The target was the Mth938-like domain-containing protein from Sphingomonadales.

Target sequence: MELRRDDAGQGPIVTGFAGRGFRVRDDVFPGGLLLSPVRALAWTGAPSPDELTLAVLGDLLDVEPRPEFLLLGTGAGLRQPPRAFVRELEAKGIGVEVMDSRAAARAWGVLRAEERWIVAALLPL

Starting minibinder sequence: MIVTYYASIFINKDGKPYIAVFISKRDENDPNEYTIYTVSIYLNDNGKYDMRIHAFESSGDEEEEKEYDLKDLTFEEVIEILKSLLQ

Co-folded model of the target and the binder:
């Protein structure tokens, strides 16, 4: 996995939406999106919100230091993830903040500008 | 118009708590018509509220971001502003 480094504070920023997907600076992700402070990845095979498990996040949570929370975008509308999904994250000391994916995409930018150490998983719109 | 929102207590980098409010408003038929508000509300040393609003407004293919910093609000003024964002 290659980490891209720009200037400090210049990690991925969601700059818009396209169809069911997301614009991240000059890149377009037509489906789901995974975000960390240093990378953006296509979230291929993202499940429906009520079928979320930690397995579908791949290695998103493998950041040092541990992320403060997962910013979860649940698609076009607000849906609750399974209780087990949230509890497994909390057992790792990682909070979960749940909102629709448009709100999450913009919250990502605001929170990262404040240097919050977080990750995000955005289901498609 | 479809409106969803989420609010929680966040802790900033300085360890200070604030109320974070995330509001998403979208047209039922046009995915390019939406407004997103990301709101931070701090209790200040005067017992009043400081409120920062990031507004992301889209009509057509373009999205605009605007920021508002509002200081020394009463609780009633905070509620009035939140109500106006939700309308």
């Amino acid at each position: 996995m290659e980490l891209r480094r720009d200037d400090a504070g210049q990690g991925p920023i969601v700059t818009g939406f396209a169809g069911r997907g997301f614009r991240v600076r000059d890149d377009v992700f037509p489906g789901g999106l995974l975000l960390s402070p240093v990378r953006a990845l296509a979230w291929t095979g993202a499940p429906s919100p009520d079928e979320l498990t930690l397995a579908v996040l791949g290695d998103l949570l493998d950041v040092e230091p541990r992320p403060e929370f997962l910013l979860l975008g649940t698609g076009a509308g607000l849906r609750q993830p399974p209780r087990a999904f949230v509890r497994e994250l909390e057992a790792k000391g990682i909070g979960v903040e749940v909102m629709d994916s448009r709100a999450a995409a913009r919250a990502w930018g605001v929170l990262r500008a404040e240097e919050r150490w977080i990750v995000a998983a955005l289901l498609p719109l | 118009m479809i409106v969803t929102y989420y609010a929680s207590i966040f802790i900033n980098k300085d360890g200070k708590p604030y109320i974070a409010v995330f509001i998403s408003k979208r047209d039922e038929n046009d995915p390019n018509e939406y407004t997103i508000y990301t709101v931070s509300i701090y209790l200040n040393d005067n017992g009043k509220y400081d409120m920062r609003i990031h507004a992301f407004e889209s009509s057509g293919d373009e999205e605009e971001e605007k920021e508002y910093d509002l200081k020394d609000l009463t609780f009633e003024e905070v509620i009035e502003i939140l109500k106006s964002l939700l309308q």

All structures and changes in binding described here were computed, and none was measured.

The first variant changed the binder at Y6T, I11P, N12R and E63I. On the target, Y6 had hydrogen-bonded to E97 and packed against E97 and M99, the I11 backbone had bonded to R116, N12 had grazed R116, and E63 had formed a salt bridge with R106. The variant was predicted to impair binding greatly. P11 kept the backbone bond, but T6 scarcely reached the target, and R12 and I63 made no lasting contact. Losing the bonds to E97 and R106 probably contributed, though no single change could be blamed. The starting design remained the template, the best design so far and the basis for further changes.

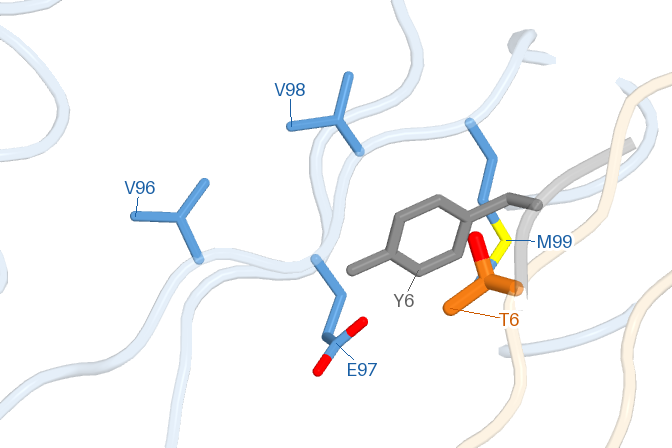
Y6T beside target residues E97, V98 and M99, with the old side chain gray, the new one orange and the target's residues blue. Here and below, any dashes link polar atoms that lie close in one sampled model; the text follows the consensus of the predictions, so the two can differ.

S24Y and E63Q replaced a second-strand serine that hydrogen-bonded to the target's D100 and the fifth-strand glutamate paired with R106. Predicted binding was severely impaired. No reliable pose emerged, so any explanation was tentative, but tyrosine may have been too bulky for the serine's place.

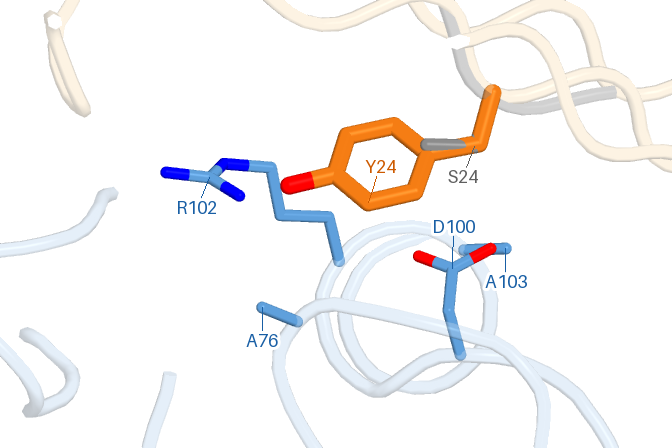
S24Y near target residues D100, R102 and A103, with the variant laid onto the earlier design's pose.

S24L changed the same partner of D100 on its own. It was predicted to impair binding. Leucine lay against the target's D100 and R102, while the binder's H54 and F56 lost contact with V110. A greasy side chain cannot donate a hydrogen bond to a carboxylate, which suggested that the small hydroxyl mattered.

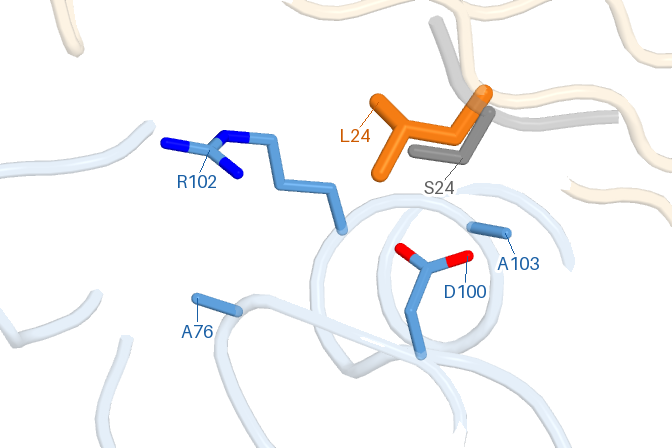
S24L near target residues D100, R102 and A103.

F56N, on the fourth strand, replaced a ring resting on the target's helical residues R106 and V110. The prediction was for impaired binding. Asparagine touched only R106, and the binder's Y6 moved from E97 toward D100. The shorter, polar side chain probably left V110 less well covered.

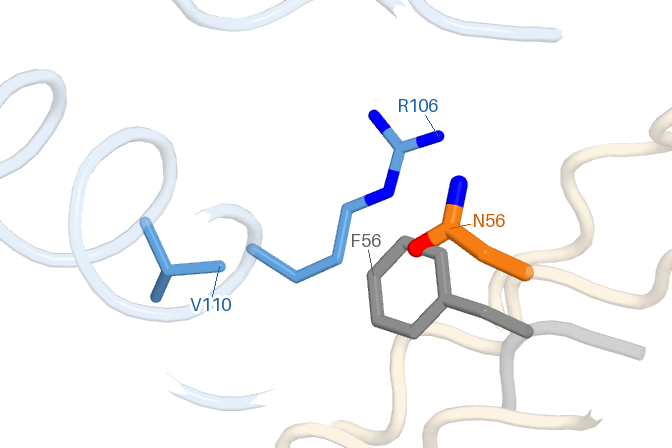
F56N beside target residues R106 and V110.

F10L altered a first-strand residue that packed against the target's F69, E97 and L111. This change was predicted to improve binding, and the variant became the template. Leucine kept F69 and E97 but no longer reached L111. It may have fitted more comfortably, although the contacts did not explain the gain.

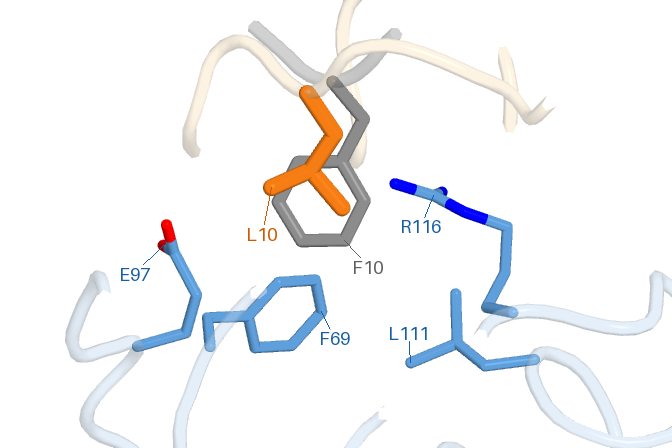
F10L among target residues F69, E97 and L111.

I36S and F56E came together. I36, on the third strand, had lain against the target's F17, R102 and R106, and F56 against R106 and V110. The pair was predicted to impair binding heavily, and no dependable pose was found. Making both residues polar probably removed much of the nonpolar surface facing the helix.

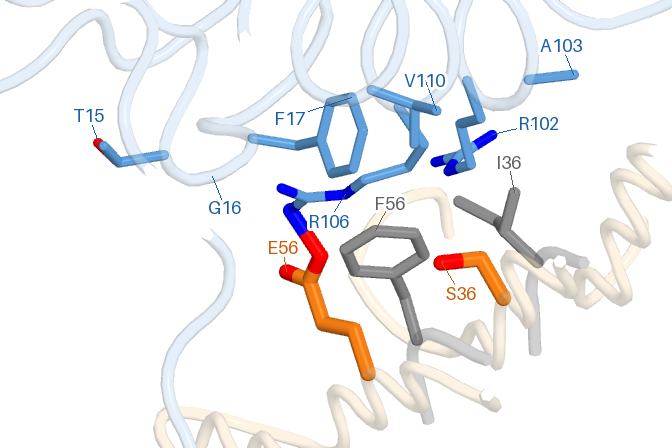
I36S and F56E with target residues F17, R102, R106 and V110.

T4N and T38V replaced threonines that touched the target's D100 and V110, respectively. Predicted binding improved, and both changes entered the template. N4 stayed against D100 and hydrogen-bonded to the backbone of L78, while V38 contacted R106, A107 and V110. Valine has threonine's shape with a methyl in place of the hydroxyl, which plausibly suited this nonpolar stretch of helix. Either change could have supplied the gain.

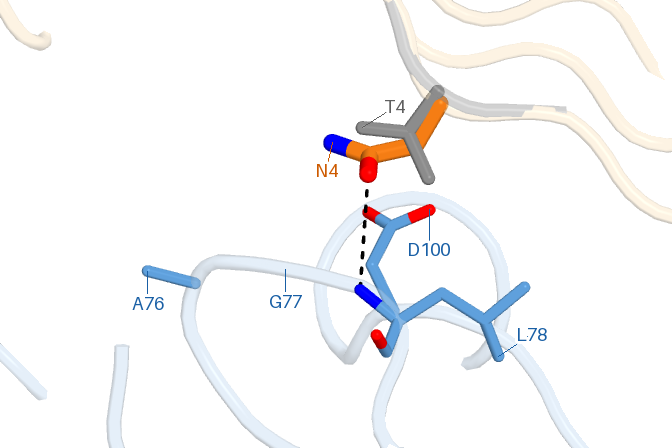
T4N beside target residues G77, L78 and D100.

N4H then replaced the asparagine that bonded to the target's L78 backbone and leaned on D100. Binding was predicted to stay about the same, and N4 was kept. Histidine packed against G77 and D100 without the hydrogen bond, so that bond appeared replaceable.

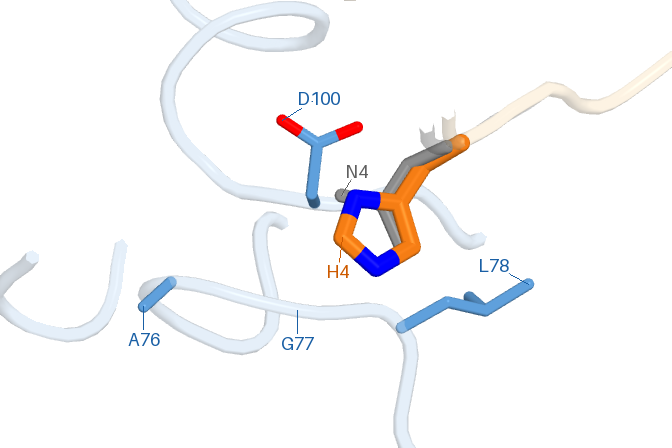
N4H beside target residues G77, L78 and D100.

Another variant combined Y6I, L10K, N12S and S24R. On the target, Y6 had engaged E97, V98 and M99, L10 had touched F69 and E97, N12 had brushed R116, and S24 had bonded to D100. The set was predicted to impair binding sharply. K10 and R24 formed salt bridges with E97 and D100, but R24 also sat near the positive R102. The pose shifted, N4 lost its contacts, and I11 lost its backbone bond to R116. The new charge pairs apparently could not make up for the disturbed fit.

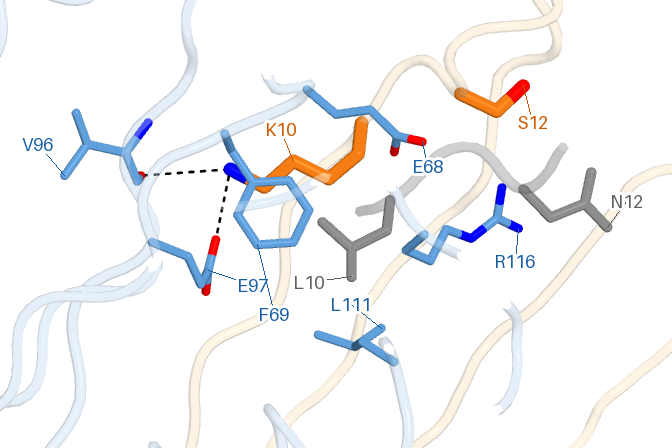
L10K and N12S near target residues E68, F69, E97 and R116.

Y6K exchanged the first-strand tyrosine that bonded to the target's E97 and packed along E97, V98 and M99. Predicted binding was essentially unchanged, so the template stood. Lysine made a salt bridge with E97 and a hydrogen bond to the V98 backbone, which may have just offset the lost ring packing.

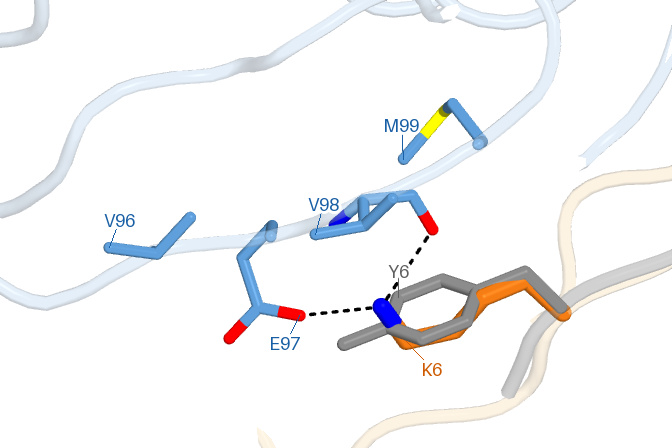
Y6K beside target residues E97, V98 and M99.

L10F, N12D, N32S and H54N were tried as a group. L10 had contacted the target's F69 and E97, N12 had skimmed R116, the loop residue N32 had no steady partner, and H54 had rested on V110. No appreciable change in binding was predicted, and none was adopted. F10 regained L111, N54 still touched V110, and D12 and S32 stayed peripheral. Leucine's earlier advantage was therefore either dependent on context or masked by the other changes.

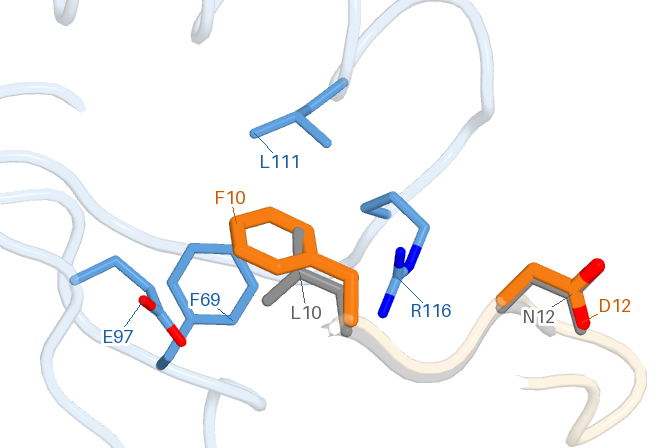
L10F and N12D near target residues F69, E97, L111 and R116.

R26F and E65P replaced a second-strand arginine lying against the target's like-charged R102 and a fifth-strand glutamate with no regular contact. Together they were predicted to impair binding. F26 only grazed A76 and R102, P65 stayed clear of the target, and N4 lost its hold on L78 and D100. Proline lacks a backbone NH and may have distorted the strand, but the two effects were not separated.

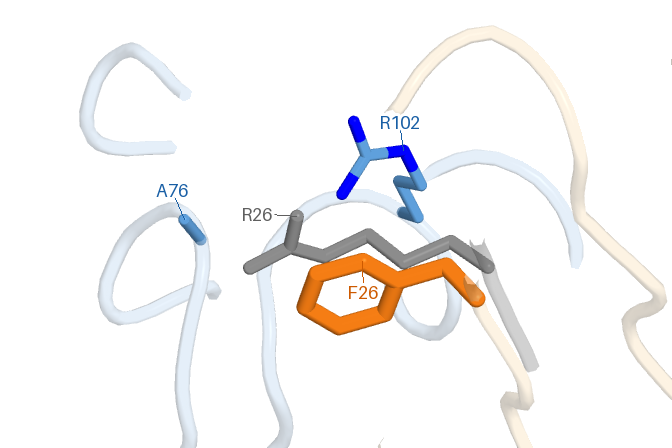
R26F near target residues A76 and R102.

S40Q lengthened a third-strand residue that scarcely reached the target's E114. The predicted effect on binding was negligible, and S40 stayed. Glutamine did hydrogen-bond to E114, but such a bond may gain little over the bonds both groups can make with water.

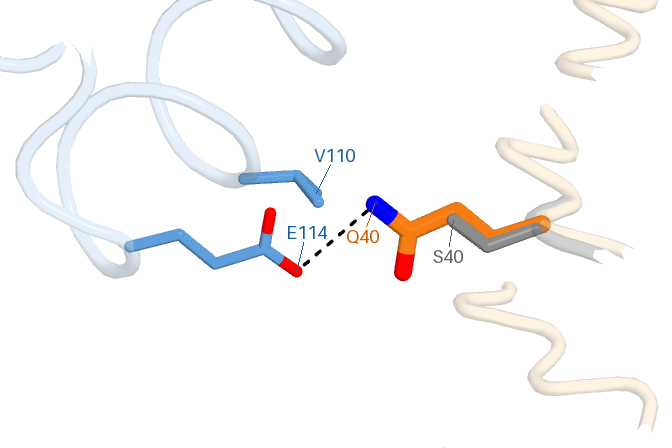
S40Q near target residues V110 and E114.

V3I was paired with Y6K. V3 had no consistent target contact, whereas Y6 bonded to E97 and lay along V98 and M99. Binding was predicted to be about level with the template, which was retained. I3 found no partner, and K6 again bound E97 and the V98 backbone, apparently an even trade for tyrosine.

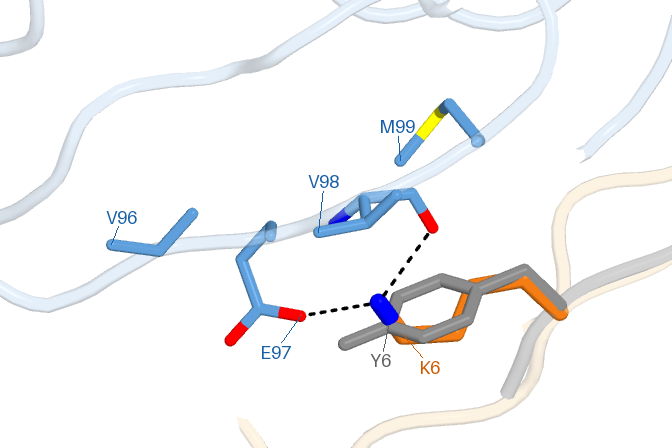
Y6K with target residues E97, V98 and M99.

Y6K, R26F, P31E and E63Y were then combined. On the target, Y6 had engaged E97 through M99, R26 had lain against R102, the loop residue P31 had grazed R102, and E63 had paired with R106. This variant was predicted to improve binding and became the template. K6 bound E97 and the V98 backbone and packed on M99. F26 rested against R102, and E31 hydrogen-bonded to the G19 backbone. Y63 packed against R106 and hydrogen-bonded to it, and the binder's Y34 gained a bond to R106 too. Aromatic rings suit arginine's flat, charged end, and F26 also removed a likely repulsion. However, Y6K alone had been neutral and R26F had appeared in an impaired variant, so the credit belonged to the combination.

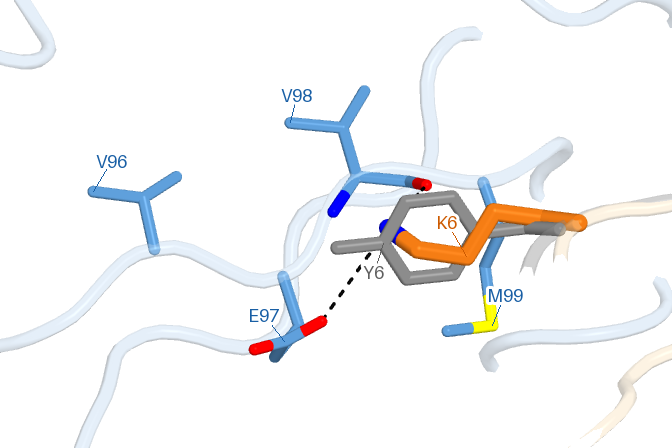
Y6K against target residues E97, V98 and M99.

I36V trimmed the residue that lay against the target's F17, R102 and R106. It left predicted binding much as it was and was not carried forward. Valine lost F17 but kept both arginines, suggesting that a slightly smaller nonpolar group sufficed.

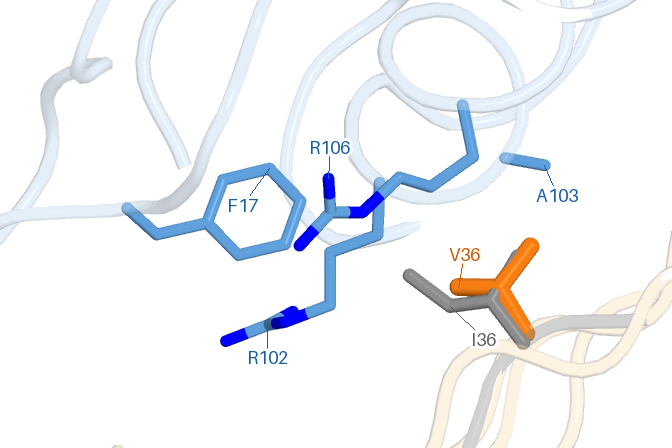
I36V among target residues F17, R102 and R106.

N4S, K13D, Y34R and I36Y followed. On the target, N4 had bonded to the A76 backbone and touched D100, K13 had touched E115, Y34 had engaged F17 and R106, and I36 had packed on F17, R102 and R106. Impaired binding was predicted. The binder took a different pose, in which R34 and Y36 both bonded to D100, S4 lost contact, and D13 sat near the like-charged E68. Replacing both residues that covered F17 may have undermined the original arrangement.

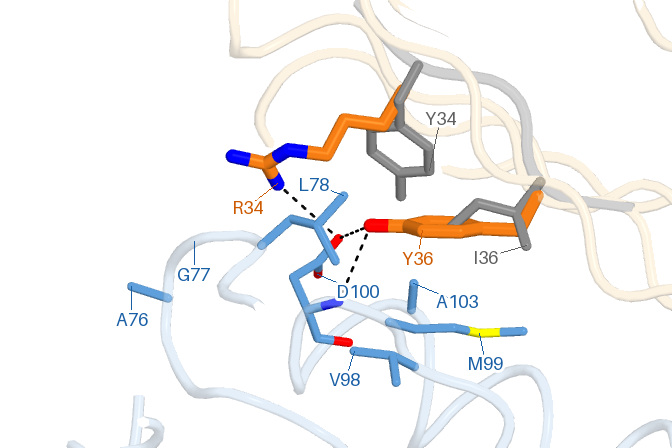
I36Y and Y34R near target residues L78, M99, D100 and A103, with the old binder laid onto the new pose.

I11F, I36V, R52Y and F56L made up another variant. The I11 backbone had bonded to the target's R116, I36 had touched F17, R102 and R106, R52 had no stable partner, and F56 had covered R106 and V110. The changes were predicted to impair binding greatly. F11 kept the backbone bond and Y52 made no lasting contact, but V36 lost F17 and L56 lost V110. The binder's Y34 and Y63 also lost their bonds to R106, and Y18 its bond to R116. Since I36V alone had been tolerated, F56L was a plausible contributor, echoing F56N, though it was not isolated.

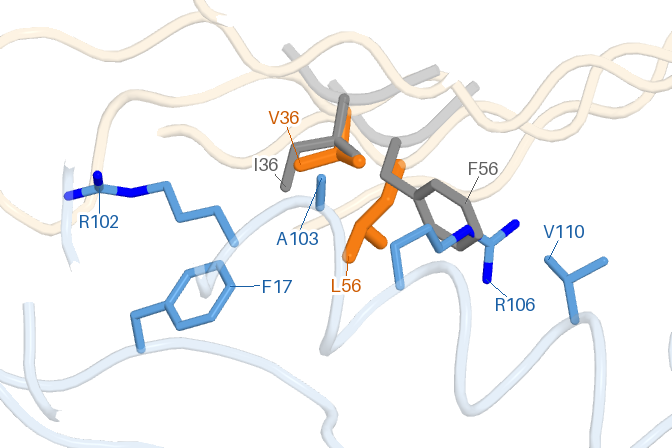
I36V and F56L with target residues F17, R102, R106 and V110.

The best design overall carried T4N, Y6K, F10L, R26F, P31E, T38V and E63Y. It had a confidently modelled interface and was predicted to improve binding greatly over the start.

Final sequence: MIVNYKASILINKDGKPYIAVFISKFDENDENEYTIYVVSIYLNDNGKYDMRIHAFESSGDEYEEKEYDLKDLTFEEVIEILKSLLQ

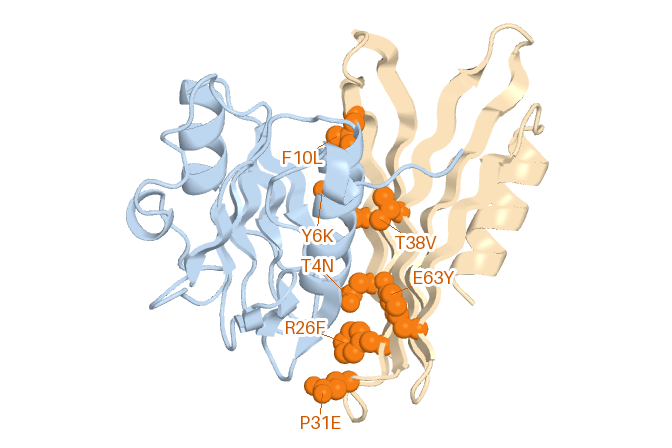
The final complex, with the target pale blue, the binder pale orange and the side chains that differ from the start as orange spheres.

The predictions favored a binder that covered the target's helix from R102 to V110, along with nearby F17, using nonpolar and aromatic side chains. That meant isoleucine or valine at binder position 36, valine at 38, and phenylalanine at 22 and 56. In the best combination, F26 also met the target's R102, while Y34 and Y63 bonded to R106.

Beside the helix, the predictions favored well-placed polar groups: a small serine at binder position 24 for the target's D100, lysine or tyrosine at 6 for E97, and asparagine or histidine at 4 for the loop around G77. Leucine served at 10, and the backbone at 11 held R116. Designs fared worse with bulky residues at 24, smaller or polar replacements for F56, or changes that displaced the pose, and an added hydrogen bond or salt bridge did not by itself ensure better predicted binding.